# Exploring a minibinder for a DUF1439 protein, swap by swap

The target was a DUF1439 domain-containing protein from Aliidiomarina, possibly one domain of the full protein.

Target sequence: MIKLITVVVAGCLMTACAQMGQLINYTISEDELEQLALNELQSTRYQVDFAGLSAALNVDALELDIGQDGDGKVRVRTQSTLNATVFGQQYPVAVDLSMAGAPSYSAEHHAIFIRDLVLEDSSVETGLGSLRLNGLHTEIYRLLHDYLDEHPVYRFDQDDSRYQLLQRLGMDLVVEPGQLRIKSAGREQAQSD

Starting binder, 63 residues long: SAEEILRKMGEMPAKLAYNLREARRLFPGEEGEEDYENTKRWLEYLYRPSREEYERALRRELQ

Predicted structure:
């Protein structure tokens, strides 16, 4: 009887440890990250210099596509307005950018960045029809790339027990269709070795 | 004042010329010609309404 109870209790403990590892589920949805990234880009003022004009840039909208192309990328589409001021008159320019970047976890900052943005497509509307102002796209892309490289789009709650556990186990950031998943790297590496 | 309006009107050609030189530096040579011409069209469009507004203001000031 004592030996049978000991075997049953040990079996339950091993199963509970395996279930605990499977219960660590930390995901960040595309919609949540989209809103956080938009808020981050709207938290500052941008000044763009183009052909000797200085103009203010506002990011009006942002769309994220996470993992949809199977390349491990986050695609960022922005709709922005550039206001050029000439002798007291404002002239809006609509600028749409499509960019691709890589999500990156920083243990130091307890945060996720979108880094290594690459410009994939752009369009500009000046009110003069389909006039291409090609240098303008590049300057705006560079400003957004540099800003996101320095400012995280997601900050972990350091008091969250799931985050604390994942941090101890070694975090692995995985890009899945429609979300970022945070999982333990240690179990997978031990199996690979 | 009429003097201030005339001064600002006199500044427009120099400011536009500066912007056009900066546009040429961004888009030099034969490769950049289409981009330069597009930028020039846009710059000239930006300055046109301001000239008309200053001309109306000057007429009001001289009445």
């Amino acid at each position: 009887m004592i030996k049978l109870i000991t075997v049953v209790v040990a079996g339950c403990l091993m199963t509970a440890c395996a279930q605990m590892g499977q219960l660590i589920n930390y995901t960040i949805s595309e919609d949540e990250l989209e809103q956080l990234a938009l808020n981050e880009l709207q938290s500052t003022r941008y000044q763009v210099d183009f052909a000797g004009l200085s103009a203010a840039l506002n990011v009006d909208a942002l769309e994220l596509d996470i993992g949809q192309d199977g390349d491990g990328k986050v695609r960022v589409r922005t709709q922005s307005t550039l206001n050029a001021t000439v002798f007291g008159q404002q002239y809006p320019v609509a600028v749409d950018l499509s960019m691709a970047g890589a999500p990156s976890y920083s243990a130091e900052h307890h945060a996720i960045f979108i880094r290594d943005l690459v410009l994939e497509d752009s369009s500009v509307e000046t009110g003069l029809g389909s006039l291409r102002l090609n240098g303008l796209h590049t300057e705006i892309y560079r400003l957004l790339h540099d800003y996101l490289d320095e400012h995280p789009v997601y900050r972990f709650d350091q008091d969250d027990s799931r985050y604390q556990l994942l941090q101890r186990l070694g975090m692995d950031l995985v890009v899945e269709p429609g979300q970022l998943r945070i999982k333990s790297a240690g179990r997978e590496q031990a199996q690979s070795d | 004042s009429a003097e201030e309006i005339l001064r600002k009107m006199g500044e427009m050609p120099a400011k536009l010329a500066y912007n056009l030189r900066e546009a040429r530096r961004l888009f030099p040579g034969e490769e950049g010609e289409e981009d330069y011409e597009n930028t020039k069209r846009w710059l000239e469009y930006l300055y046109r309404p301001s000239r008309e507004e200053y001309e109306r203001a000057l007429r009001r000031e001289l009445q």

The binder met a largely hydrophobic surface with two helices. On the first, M12 rested against target F87, while Y18, N19, E22 and L26 lined the target's F50 to L53 stretch. On the second, W42 nestled among target F50, L53, A84, V93, T126 and L133, and L46 lay against target V86 and Y91.

Every structure and outcome here was computed, and none has been tested in the lab.

## Round 1: N19L and E34D

The swaps N19L in the first helix and E34D in the second sharply reduced predicted binding, leaving no reliable placement for the binder.

Binder N19 had hydrogen-bonded to the backbone of target A51 and G52, which leucine's side chain cannot do. Binder E34 had no consistent contact, so N19L was the likelier cause, though it was not tested alone.

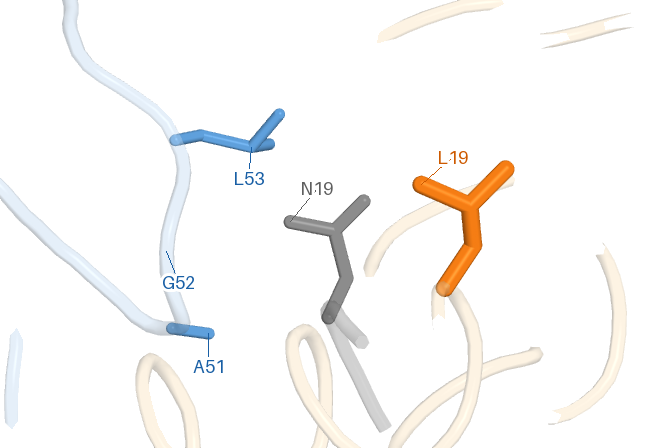
N19L, laid onto the earlier pose, beside target A51, G52 and L53, with the old side chain gray, the new one orange and target residues blue. Only one of the repeated predictions is pictured each time, with dashes for its possible hydrogen bonds; the text counts only contacts that most of the models share.

## Round 2: K15E, L43I and E53N

With K15E in the first helix and L43I and E53N in the second, predicted binding improved.

Binder E15 settled against target F87, where lysine had made no lasting contact. I43 only grazed target A51 and L53, and the shorter N53 preserved the hydrogen bond to target Q89. Binder W42 traded target L53 and A84 for L136 and a hydrogen bond to the T126 backbone. No single swap could claim the gain, and all three entered the running best.

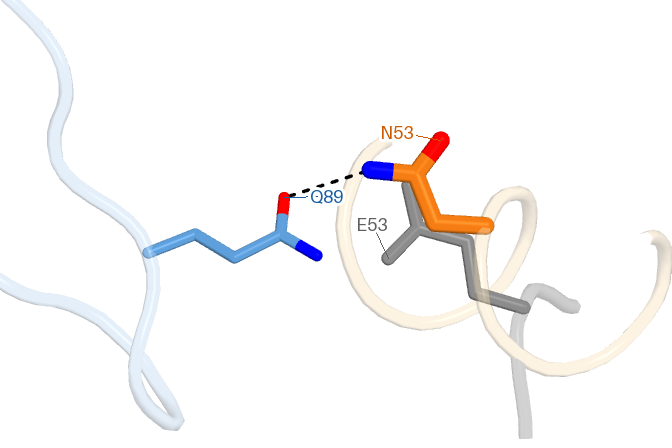
E53N beside target Q89.

## Round 3: M12A

The first-helix swap M12A was predicted to bind worse.

Alanine still touched target F87, but binder E11 lost its contact with that ring. A methyl group probably covered the aromatic surface less well than methionine's long side chain had in this setting. M12 stayed.

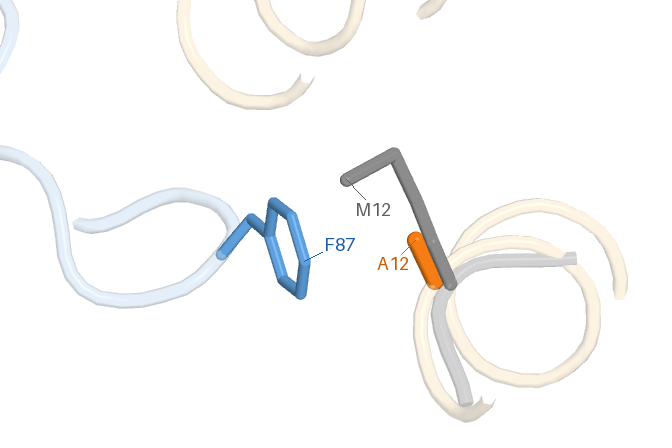
M12A beside target F87.

## Round 4: K8P, E15Q and T39V

Combining K8P and E15Q in the first helix with T39V in the second left predicted binding essentially unchanged.

Proline gave up lysine's faint contact with target F87, while glutamine kept glutamate's. Valine, shaped much like threonine, still leaned on target F50. These similar-sized replacements at binder positions 15 and 39 seemed to do the same jobs, and the running best stood.

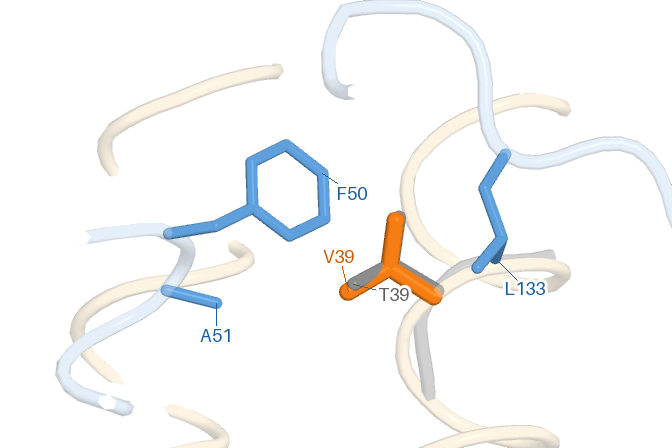
T39V with target F50, A51 and L133.

## Round 5: E15Y and N19F

Two first-helix swaps, E15Y and N19F, made predicted binding much worse, and no dependable pose emerged.

Binder E15 had lain against target F87, and N19 had bonded to the target's A51 and G52 backbone. As in round 1, position 19 lost its hydrogen bond donor, although crowding by either new ring could also have contributed.

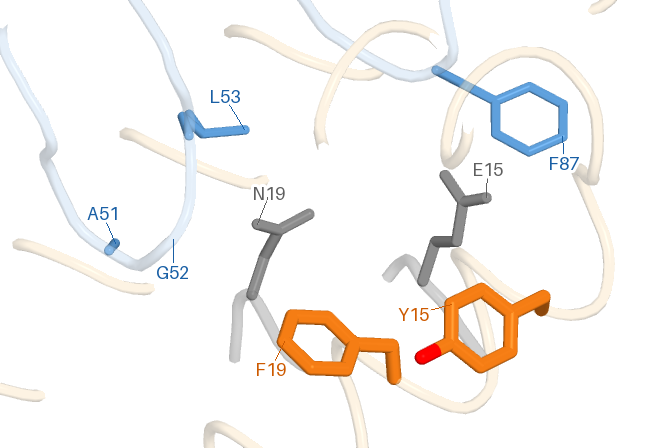
N19F and E15Y, laid onto the earlier pose, with target A51, G52, L53 and F87.

## Round 6: N19R

On its own, N19R in the first helix made little difference to predicted binding.

Arginine lost the hydrogen bond to target A51 but kept the one to the G52 backbone and still touched target L53. Beside the leucine and phenylalanine variants, this suggested that donating a hydrogen bond mattered more here than size. The running best retained N19.

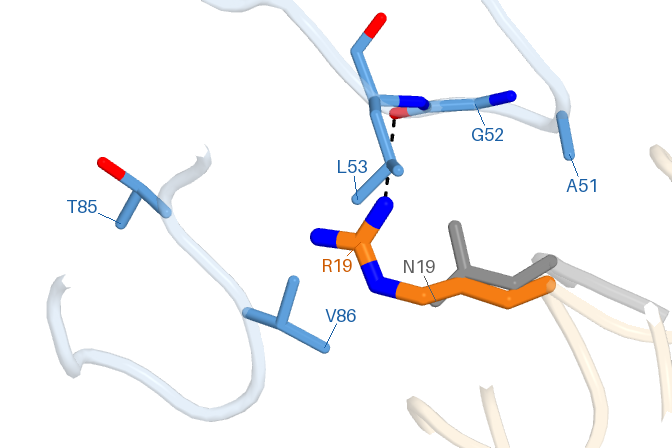
N19R among target A51, G52, L53, T85 and V86.

## Round 7: E15K and Y45E

Predicted binding fell steeply with E15K in the first helix and Y45E in the second.

No trustworthy complex was modelled. Binder Y45 had covered target G127 and L128, a nonpolar patch that a charged glutamate would suit poorly. E15K merely restored the starting residue, which cast more suspicion on Y45E without isolating it.

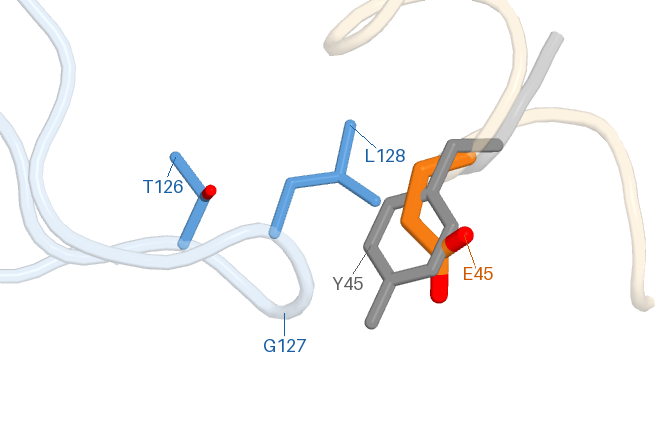
Y45E near target T126, G127 and L128.

## Round 8: L46A

The lone swap L46A, in the second helix, caused a large drop in predicted binding and left the binder without a convincing pose.

Leucine had fitted against target V86 and Y91, with its backbone hydrogen-bonded to Y91. Alanine has the same backbone, so the loss of hydrophobic bulk was the natural explanation.

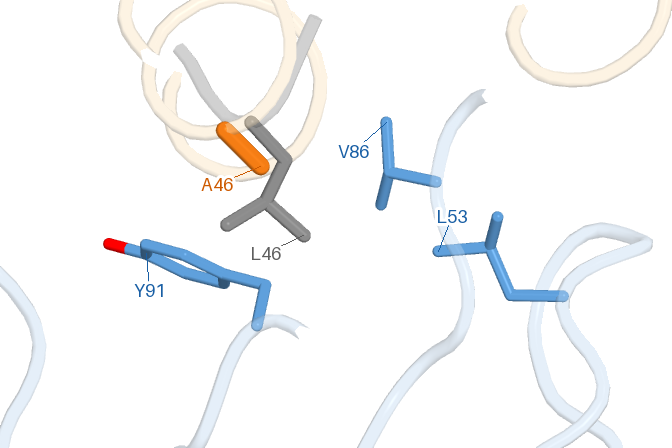
L46A with target L53, V86 and Y91.

## Round 9: K8N, Y45H and Y54L

A variant carrying K8N in the first helix and Y45H and Y54L in the second was predicted to bind about as well as the running best.

Binder N8 sat more firmly against target F87 than lysine had, while L54 only brushed it, perhaps an even trade. Histidine lost target G127 but kept a ring against L128. None of these swaps was kept.

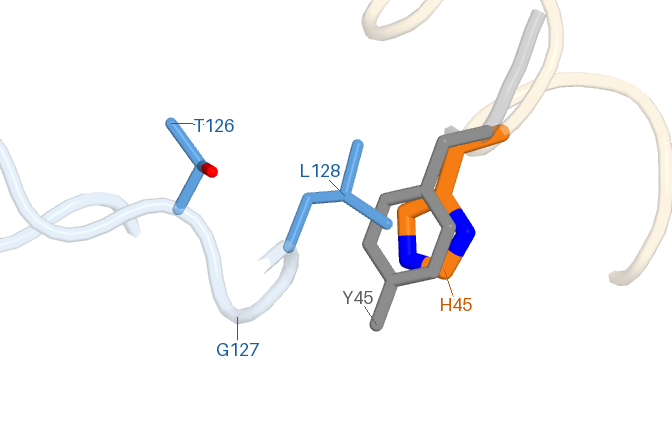
Y45H near target T126, G127 and L128.

## Round 10: M12A, R41E and P49R

Pairing the first-helix swap M12A with R41E and P49R in the second helix had no clear effect on predicted binding.

The three binder positions still touched target F87, L131 and Y91, respectively. Binder E11 and E15 left F87, but M9 reached it and Y54 hydrogen-bonded to its backbone. Since M12A alone had reduced predicted binding, one or both companions apparently compensated. The running best stood.

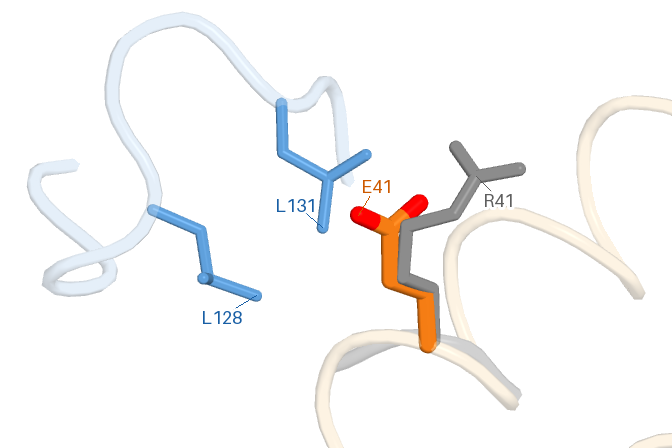
R41E beside target L128 and L131.

## Round 11: K8Y and Y45F

With K8Y in the first helix and Y45F in the second, the design was predicted to bind far worse, and its position became uncertain.

Binder K8 had only skimmed target F87, and phenylalanine kept the ring that Y45 had laid on target G127 and L128. The earlier contacts did not explain this result. Either the added bulk at position 8 or the missing hydroxyl at 45 might have mattered.

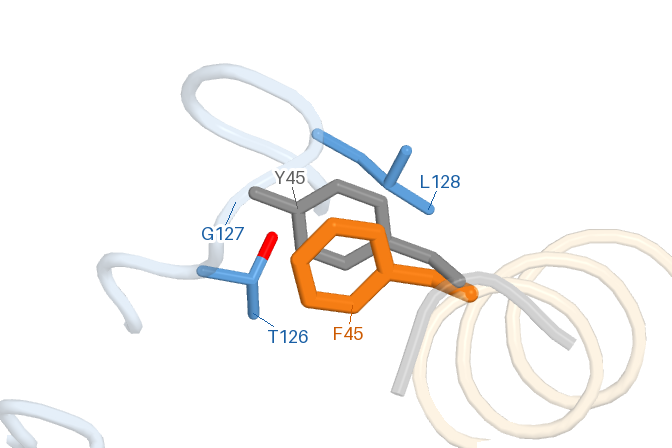
Y45F near target T126, G127 and L128.

## Round 12: L46M

Predicted binding held steady with L46M in the second helix.

Methionine reproduced leucine's contacts with target V86 and Y91, including the backbone hydrogen bond. Together with the alanine result, this implied a need for a sizeable hydrophobic side chain, with some freedom in shape. L46 stayed.

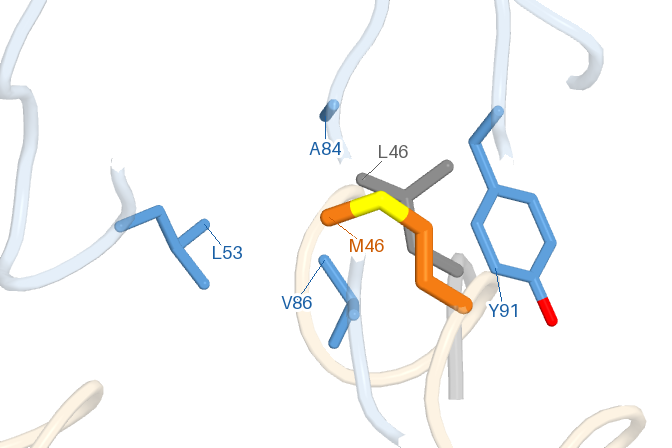
L46M among target L53, A84, V86 and Y91.

## Round 13: P49K

The second-helix swap P49K improved predicted binding.

Lysine lay against target Y91, as proline had. Binder Y54 gained a hydrogen bond to the target's F87 backbone, and W42 exchanged target L136 for L53. Removing proline may have let the helix settle better, which would also fit the apparent compensation in round 10, where P49R was present. K49 joined the running best.

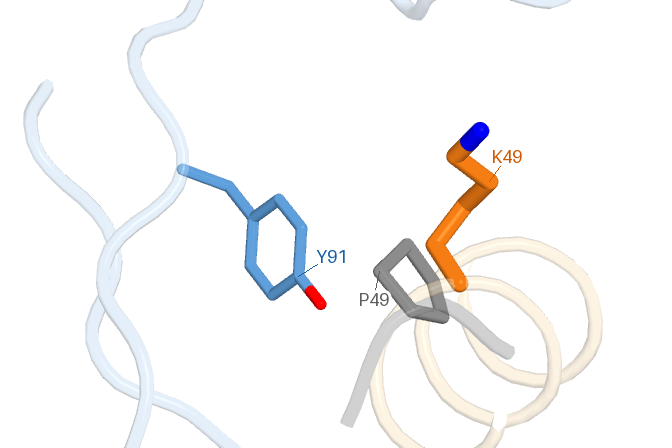
P49K beside target Y91.

## Round 14: L16H, D35R and L46Q

Introducing L16H in the first helix with D35R and L46Q in the second greatly reduced predicted binding.

The binder adopted a different pose. Its position 16 lost target F87, and position 35 lost its hydrogen bond to target N134. Binder Q46 left target V86, F87 and Y91 to touch target N25 and Y26 and hydrogen-bond with T27. Polar glutamine plausibly suited the original hydrophobic patch poorly, but all three swaps could have contributed.

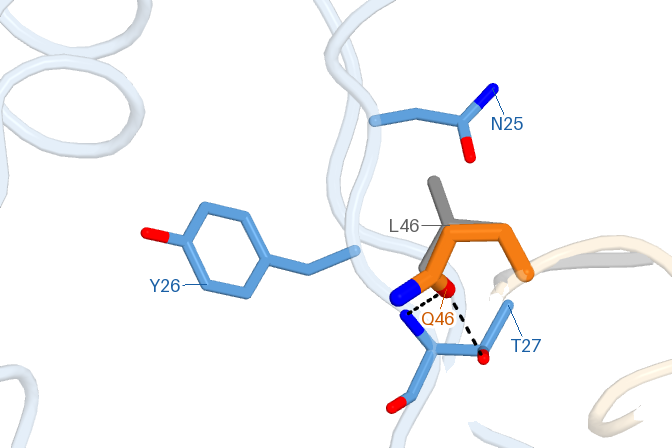
L46Q with target N25, Y26 and T27, with the old binder laid onto the new pose.

## Round 15: D35E and S50Q

Two second-helix swaps, D35E and S50Q, gave a design predicted to bind better.

Binder D35 had hydrogen-bonded to target N134, and the longer E35 bonded to the backbone of N134 and G135. Binder Q50 kept serine's hydrogen bonds to target Y91 and its contact with F87, while adding packing against V86 and Y91. Extra reach may have outweighed the loss of hydrogen bonds to target Q89 and the F87 backbone. The swaps were not separated, and both entered the running best.

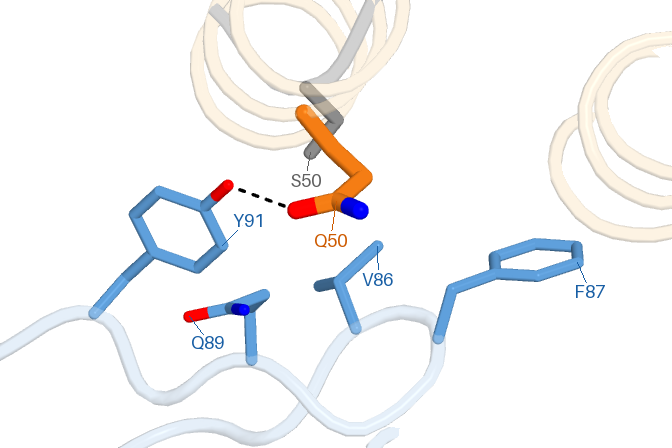
S50Q among target V86, F87, Q89 and Y91.

## Round 16: Y45W

The second-helix swap Y45W left predicted binding about where it was.

In the running best, tyrosine touched target L128. Tryptophan also reached G127, but the extra coverage brought no evident benefit, so Y45 remained.

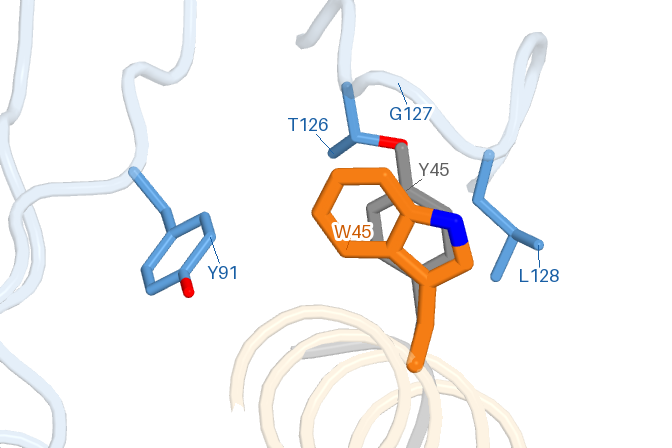
Y45W with target Y91, T126, G127 and L128.

## What this target wants from a binder

The best design overall came from round 15 and carried K15E, D35E, L43I, P49K, S50Q and E53N. Its modelled interface was confident, and it was predicted to bind far better than the start.

Final sequence: SAEEILRKMGEMPAELAYNLREARRLFPGEEGEEEYENTKRWIEYLYRKQRENYERALRRELQ

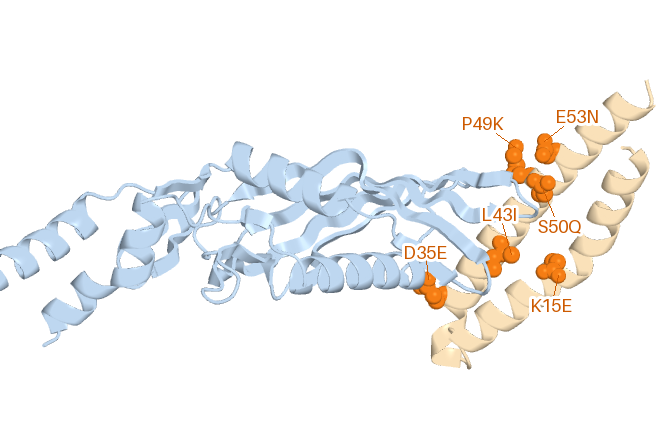
The final complex, with the target pale blue, the binder pale orange and side chains that differ from the start as orange spheres.

The predictions favored a hydrophobic core, with leucine or methionine at binder position 46 against target V86 and Y91. Binder W42 filled the hollow around target F50, L53 and L133, though it was never swapped. Target F87 drew a cluster of binder side chains, including M12, E15, Y47 and Y54.

Around that core, they favored a hydrogen bond donor at binder position 19 for the target's G52 backbone, and lysine over proline at 49. Glutamate at 35 and glutamine at 50 helped as a pair. Position 45 accepted tyrosine, tryptophan or histidine against target L128, all rings with a polar group.

The clearest thing to avoid was alanine at binder position 46, and alanine at 12 was a smaller liability that depended on context. Nonpolar residues at 19, glutamate or phenylalanine at 45, tyrosine at 8 or 15, and the round 14 trio all accompanied large predicted losses, but only in combinations, so their individual costs remained uncertain.